# Tuning a minibinder against DNA endonuclease V

This site on DNA endonuclease V mixes hydrophobic and aromatic side chains with charged residues and exposed backbone. A binder has to cover the greasy surfaces while finding partners for any polar groups it cuts off from water.

Target sequence: MKIIDDFLPPDQFGHIARTMTNAFFPWNMSKIVDDNDNNHQRNVQMVHMFYERLAPVDNSIELLYPVLQVIQPYALLKAKANLIIGSDKLVEHGMHIDVTDADDRPYLQTSILYMNTCNGYTLFEDGTKVHSVANRFVTFPNHTRHTGTTTTDAEYRMVINFNYV

Starting minibinder, 80 residues: SMKRSDIPADAKSEVFTLPRGITLELVEYKGVVYQVVNGYVVASVENFVLLDLKGKQLTLEEILADIRERLKHPKDFLDD

All structures and binding effects here are computed predictions, not experimental findings. Each variant is made from the current lead, initially the starting design, and compared with it.

## R20→W

The predicted effect of R20→W on binding is severely detrimental. The loop arginine only grazes target Y107 and Q109, yet with tryptophan the binder has no reliable placement. The bulky ring may not fit, but such light contacts do not explain the loss. The variant is dropped.

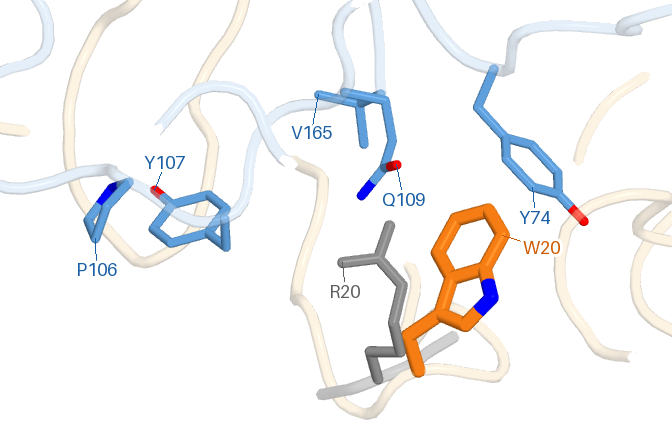
R20→W near target Y107 and Q109, with the old side chain gray, the new one orange and target residues blue. In every panel, a dashed line is a polar contact in that particular model; the text counts only contacts that most of the models share.

## K54→Y

With K54→Y, the binder is expected to bind about as before. The loop lysine brushes target Y65 and Q69. Tyrosine settles against Q69, but binder L24 leaves target A75, and binder G55 loses its backbone hydrogen bond to target Y65. These changes may cancel, and the lead stays.

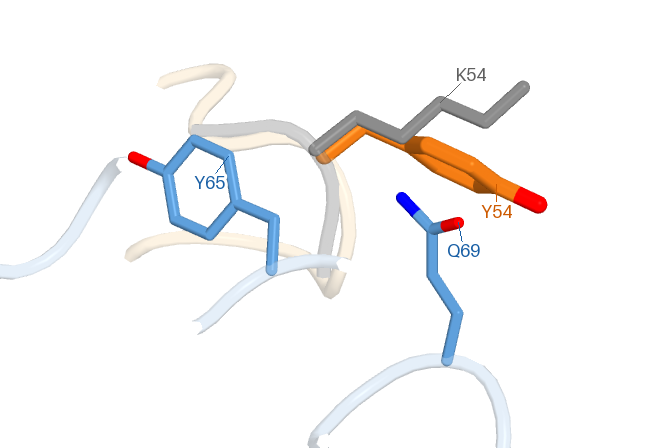
K54→Y beside target Y65 and Q69.

## L50→F and L53→V

L50→F with L53→V: essentially no change in predicted binding. Strand position 50 skims target L54 with either side chain. The shorter loop residue at 53 gives up target L68 and only brushes Y65, while binder Q35 gains contact with target A75. Neither replacement is kept here.

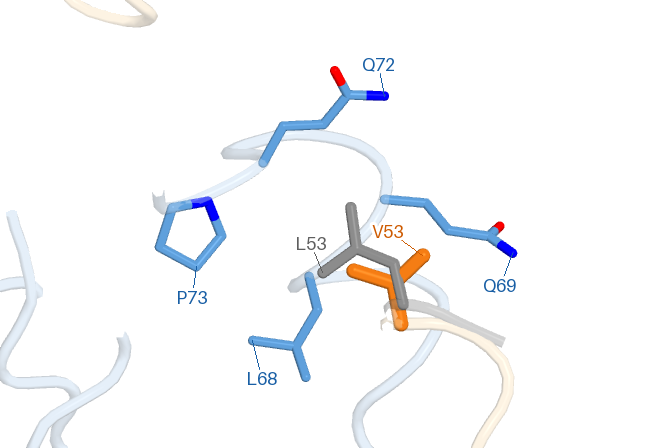
L53→V near target L68, Q69 and Q72.

## V45→R and L53→V

The model says V45→R with L53→V strengthens the interface. On its strand, arginine keeps valine's contact with target L54 and extends to A55, a reminder that its long side chain offers packing surface as well as charge. Binder position 53 trades target L68 for Q72. The previous neutral result suggests arginine matters, though it is not tested alone. This variant becomes the current lead.

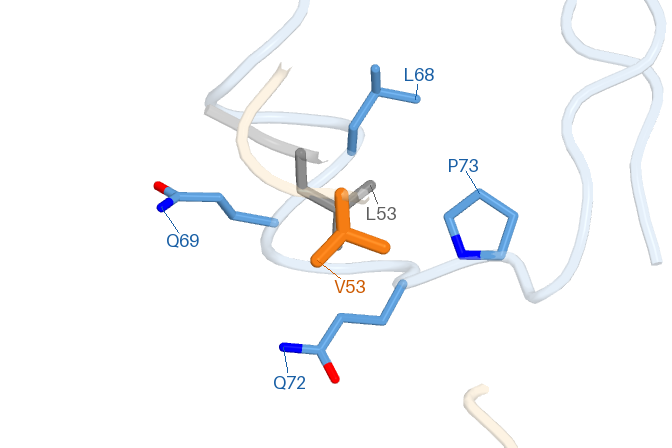
L53→V among target L68, Q69, Q72 and P73.

## N38→L, V49→I and R70→I

With N38→L, V49→I and R70→I, predicted binding weakens sharply. In the lead, loop residue N38 rests on target Y107, and loop residue V49 skims target L54, A55 and P56. The binder's helical R70 lies against target Y74 and hydrogen-bonds to the backbone of Q72 and P73. Isoleucine's side chain cannot make those bonds, which may partly explain why no credible complex emerges. The lead stands.

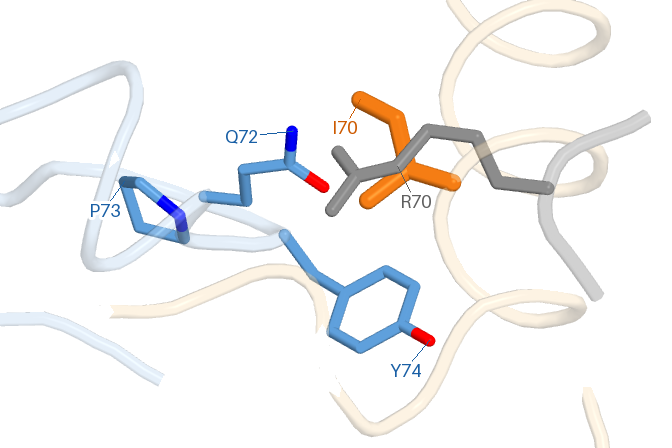
R70→I, laid onto the lead's pose, near target Q72, P73 and Y74.

## A43→S and R70→S

The computed effect of A43→S with R70→S is strongly detrimental. Serine at strand position 43 loosens alanine's contact with target L54. Serine at 70 still touches target Y74 but loses the bonds to Q72 and P73. Binder G55 also loses its hydrogen bond, and binder R45 approaches the like charge of target R53. Any of these could contribute, and both replacements are discarded.

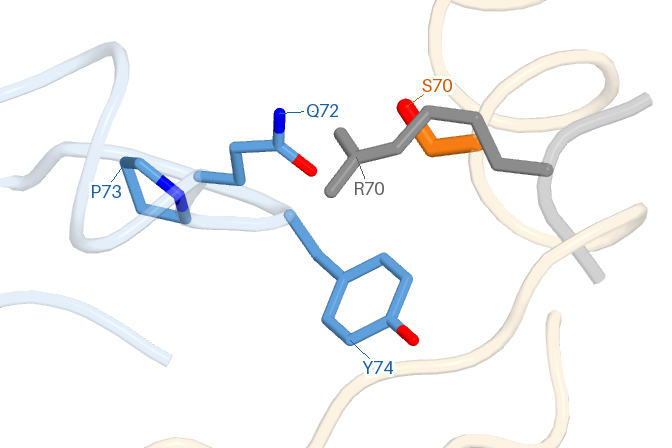
R70→S beside target Q72, P73 and Y74.

## F48→P

After F48→P, the binder is predicted to bind far more readily. Both residues only graze target L54, but the neighboring binder V49 now forms a backbone-to-backbone hydrogen bond with L54 and packs against target A55. Proline restricts backbone rotation, so it plausibly holds this loop in a shape suited to that pairing. Although binder G55 loses its bond to target Y65, this becomes the current lead.

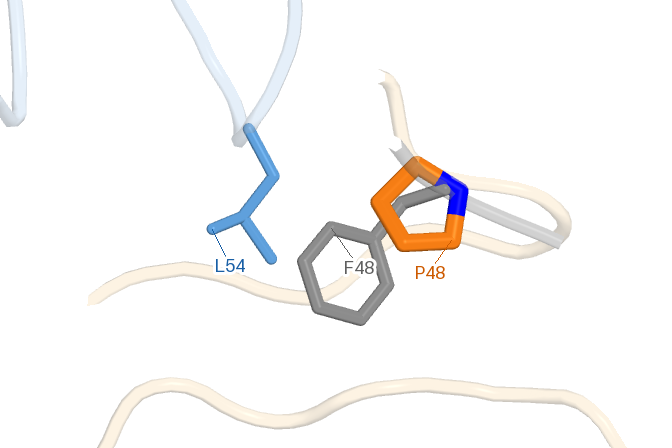
F48→P beside target L54.

## Q35→Y, G55→Y and L78→T

Q35→Y, G55→Y and L78→T: a much worse binder in the model. Both strand tyrosines add contacts, position 35 with target A75 and position 55 with target Y65, L68 and Q69. However, the smaller threonine at loop position 78 keeps target Q109 while losing K2 and T139, and binder L24 and V49 lose packing too. The added bulk may disturb the fit elsewhere. None is retained.

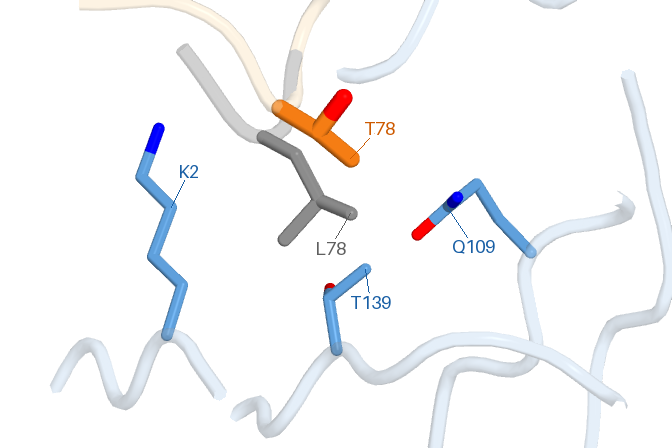
L78→T near target K2, Q109 and T139.

## N38→L and L71→E

The model says N38→L with L71→E greatly weakens the interface, leaving no dependable bound arrangement. In the lead, N38 meets target Y107 and helical L71 meets target Y74. Burying glutamate's charge against that ring is probably costly, though N38→L may share responsibility. The lead is unchanged.

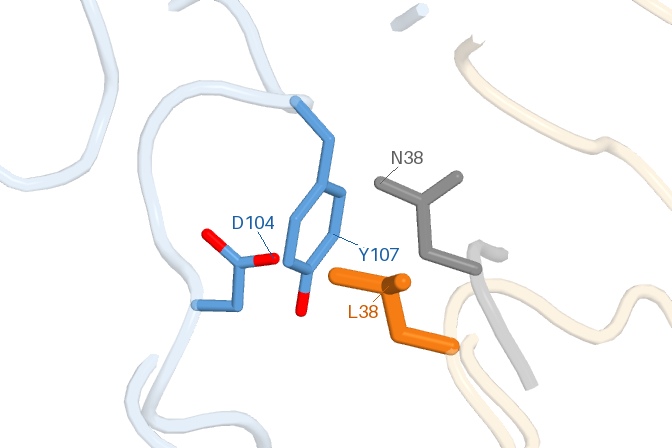
N38→L, laid onto the lead's pose, near target D104 and Y107.

## Q35→L, L50→F and I67→L

With Q35→L, L50→F and I67→L, predicted binding improves. Leucine at 35 keeps target L54 and adds A75, offering a nonpolar partner to both. Binder F50 and helical L67 turn glancing contacts into packing on target L54 and Y74, respectively.

Nearby, the backbone of binder V49 bonds to target Y51, and binder L51 shifts from target P56 to Y51 and I61. Binder L24 leaves target Y74 and A75. Closer hydrophobic packing probably underlies the gain, though no single replacement can be credited. All three enter the current lead.

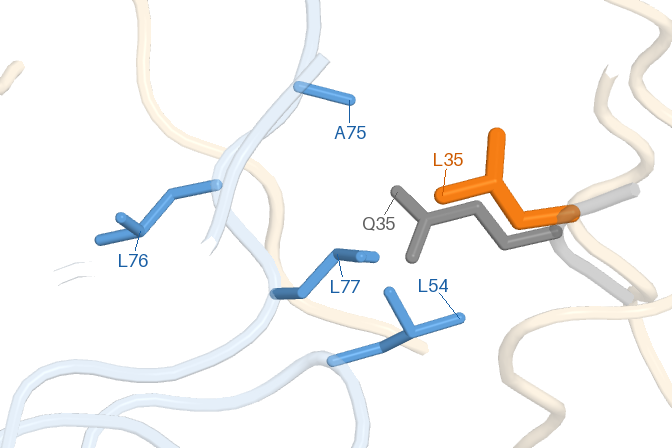
Q35→L near target L54, A75 and L77.

## I22→M, V37→M and V53→Q

The predicted effect of I22→M, V37→M and V53→Q is detrimental. On the strands, methionine at 22 adds target P106 to its Y107 contact, while methionine at 37 loses target L108. Glutamine at 53 preserves valine's backbone bond to target Q69 and its contact with Q72. Ordering three more flexible side chains may cost more than it returns. The variant is set aside.

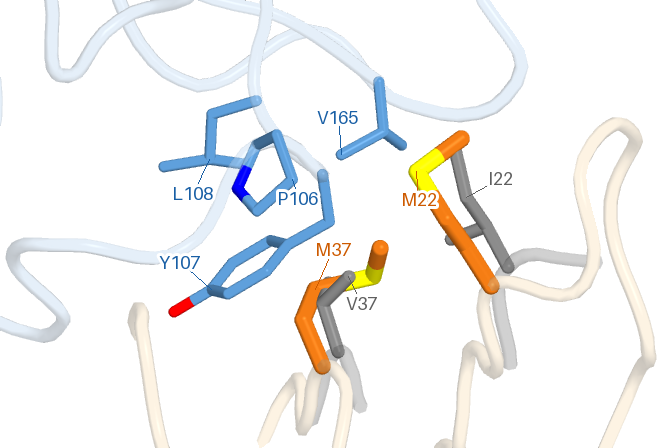
V37→M and I22→M near target P106, Y107, L108 and V165.

## V37→I

Carrying V37→I, the binder is expected to bind much as before. Isoleucine touches target Y107, L108 and V165 just as valine does, so its extra carbon seems tolerated without benefit. The lead keeps valine.

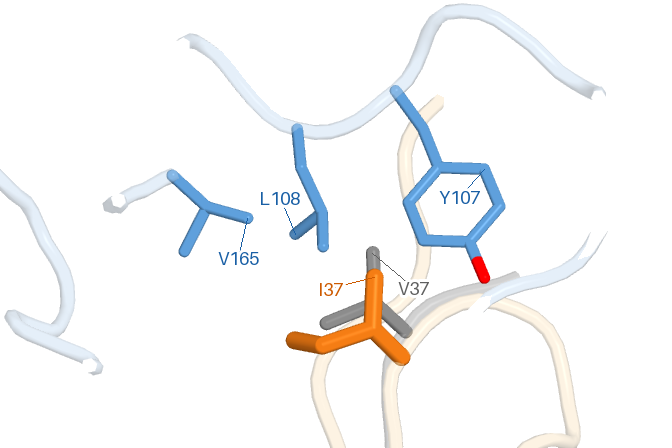
V37→I beside target Y107, L108 and V165.

## S1→N, G55→I and F77→N

S1→N, G55→I and F77→N: a far worse predicted binder, with no trustworthy placement. In the lead, terminal S1 brushes target D101 and G55 bonds to target Y65. Binder loop residue F77 nestles among target I4, F7, V70, I71 and F137, its backbone bonded to K2. Polar asparagine likely suits that hydrophobic cluster poorly, although replacing glycine may also hurt. The lead stays.

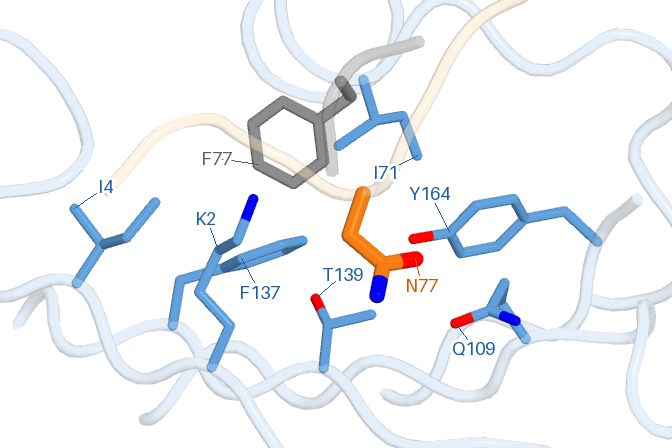
F77→N near target K2, I4, I71 and F137.

## F77→L

The model says F77→L leaves the interface about as strong. Leucine abandons phenylalanine's contacts for target P73, Y74 and Y164. Meanwhile, binder L78 leaves target Q109 and takes over I71, F137 and the backbone bond to K2. A hydrophobic neighbor can apparently stand in for the ring. The lead retains phenylalanine.

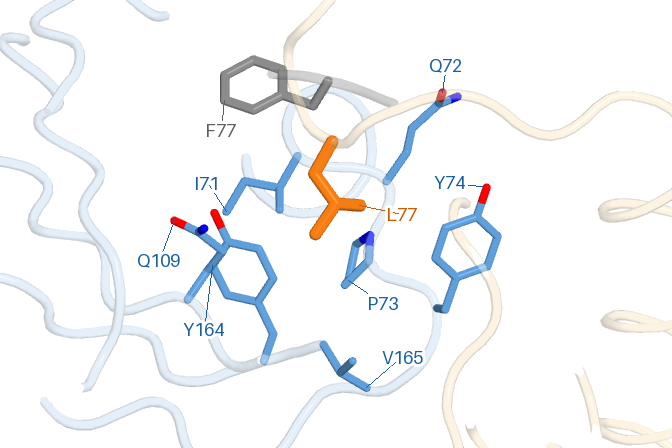
F77→L near target I71, P73, Y74 and Y164.

## N38→F, V41→N and R70→V

With N38→F, V41→N and R70→V, computed binding weakens drastically, and no convincing complex forms. The replacements alter the loop contact with target Y107 and a strand residue that grazes target D101. They also remove the arginine bonded to the backbone of target Q72 and P73, a plausible but unisolated cause. The variant is dropped.

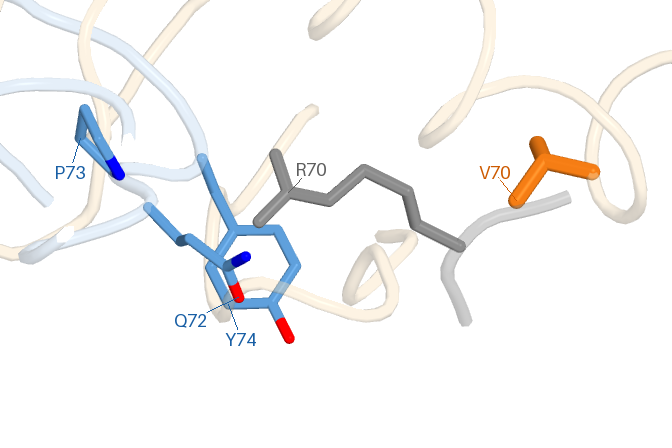
R70→V, laid onto the lead's pose, near target Q72, P73 and Y74.

## The final design

The best design carries Q35→L, V45→R, F48→P, L50→F, L53→V and I67→L. It is predicted to bind far better than the start, with a confidently modelled interface.

Final sequence: SMKRSDIPADAKSEVFTLPRGITLELVEYKGVVYLVVNGYVVASRENPVFLDVKGKQLTLEEILADLRERLKHPKDFLDD

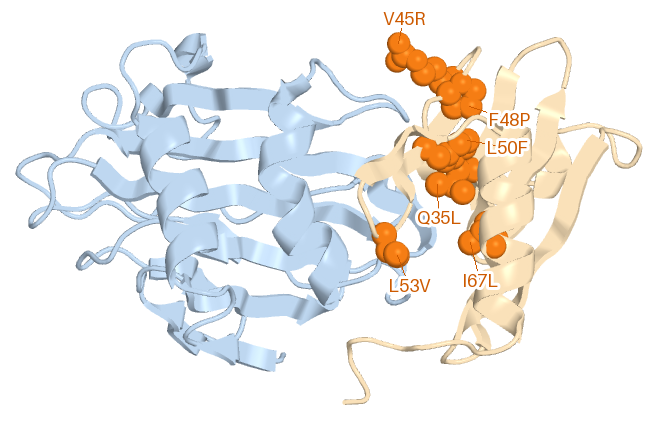
The final complex, with the target pale blue, the binder pale orange and side chains that differ from the start as orange spheres.

## What this target wants from a binder

The predictions favor surrounding target L54 with nonpolar surface from binder L35, A43, F50 and the long side chain of R45. Proline at 48 gives the clearest single gain, apparently by positioning binder V49 for backbone pairing. Target Y74 is covered by binder L18, P19, L67 and L71, while the region around target Y107 appears to suit compact branched residues: isoleucine at 22 and valine or isoleucine at 37.

The favored designs also keep arginine at 70 to bond with the target backbone, asparagine at 38, valine at 53 and glycine at 55. Phenylalanine or leucine at 77, followed by L78, serves the hydrophobic cluster around target I71 and F137.

The predictions argue against tryptophan at binder position 20. Less certainly, because these replacements come in groups, they disfavor losing R70, large hydrophobic residues at 38 or 55, methionines at 22 and 37, and polar residues at 43, 71, 77 or 78.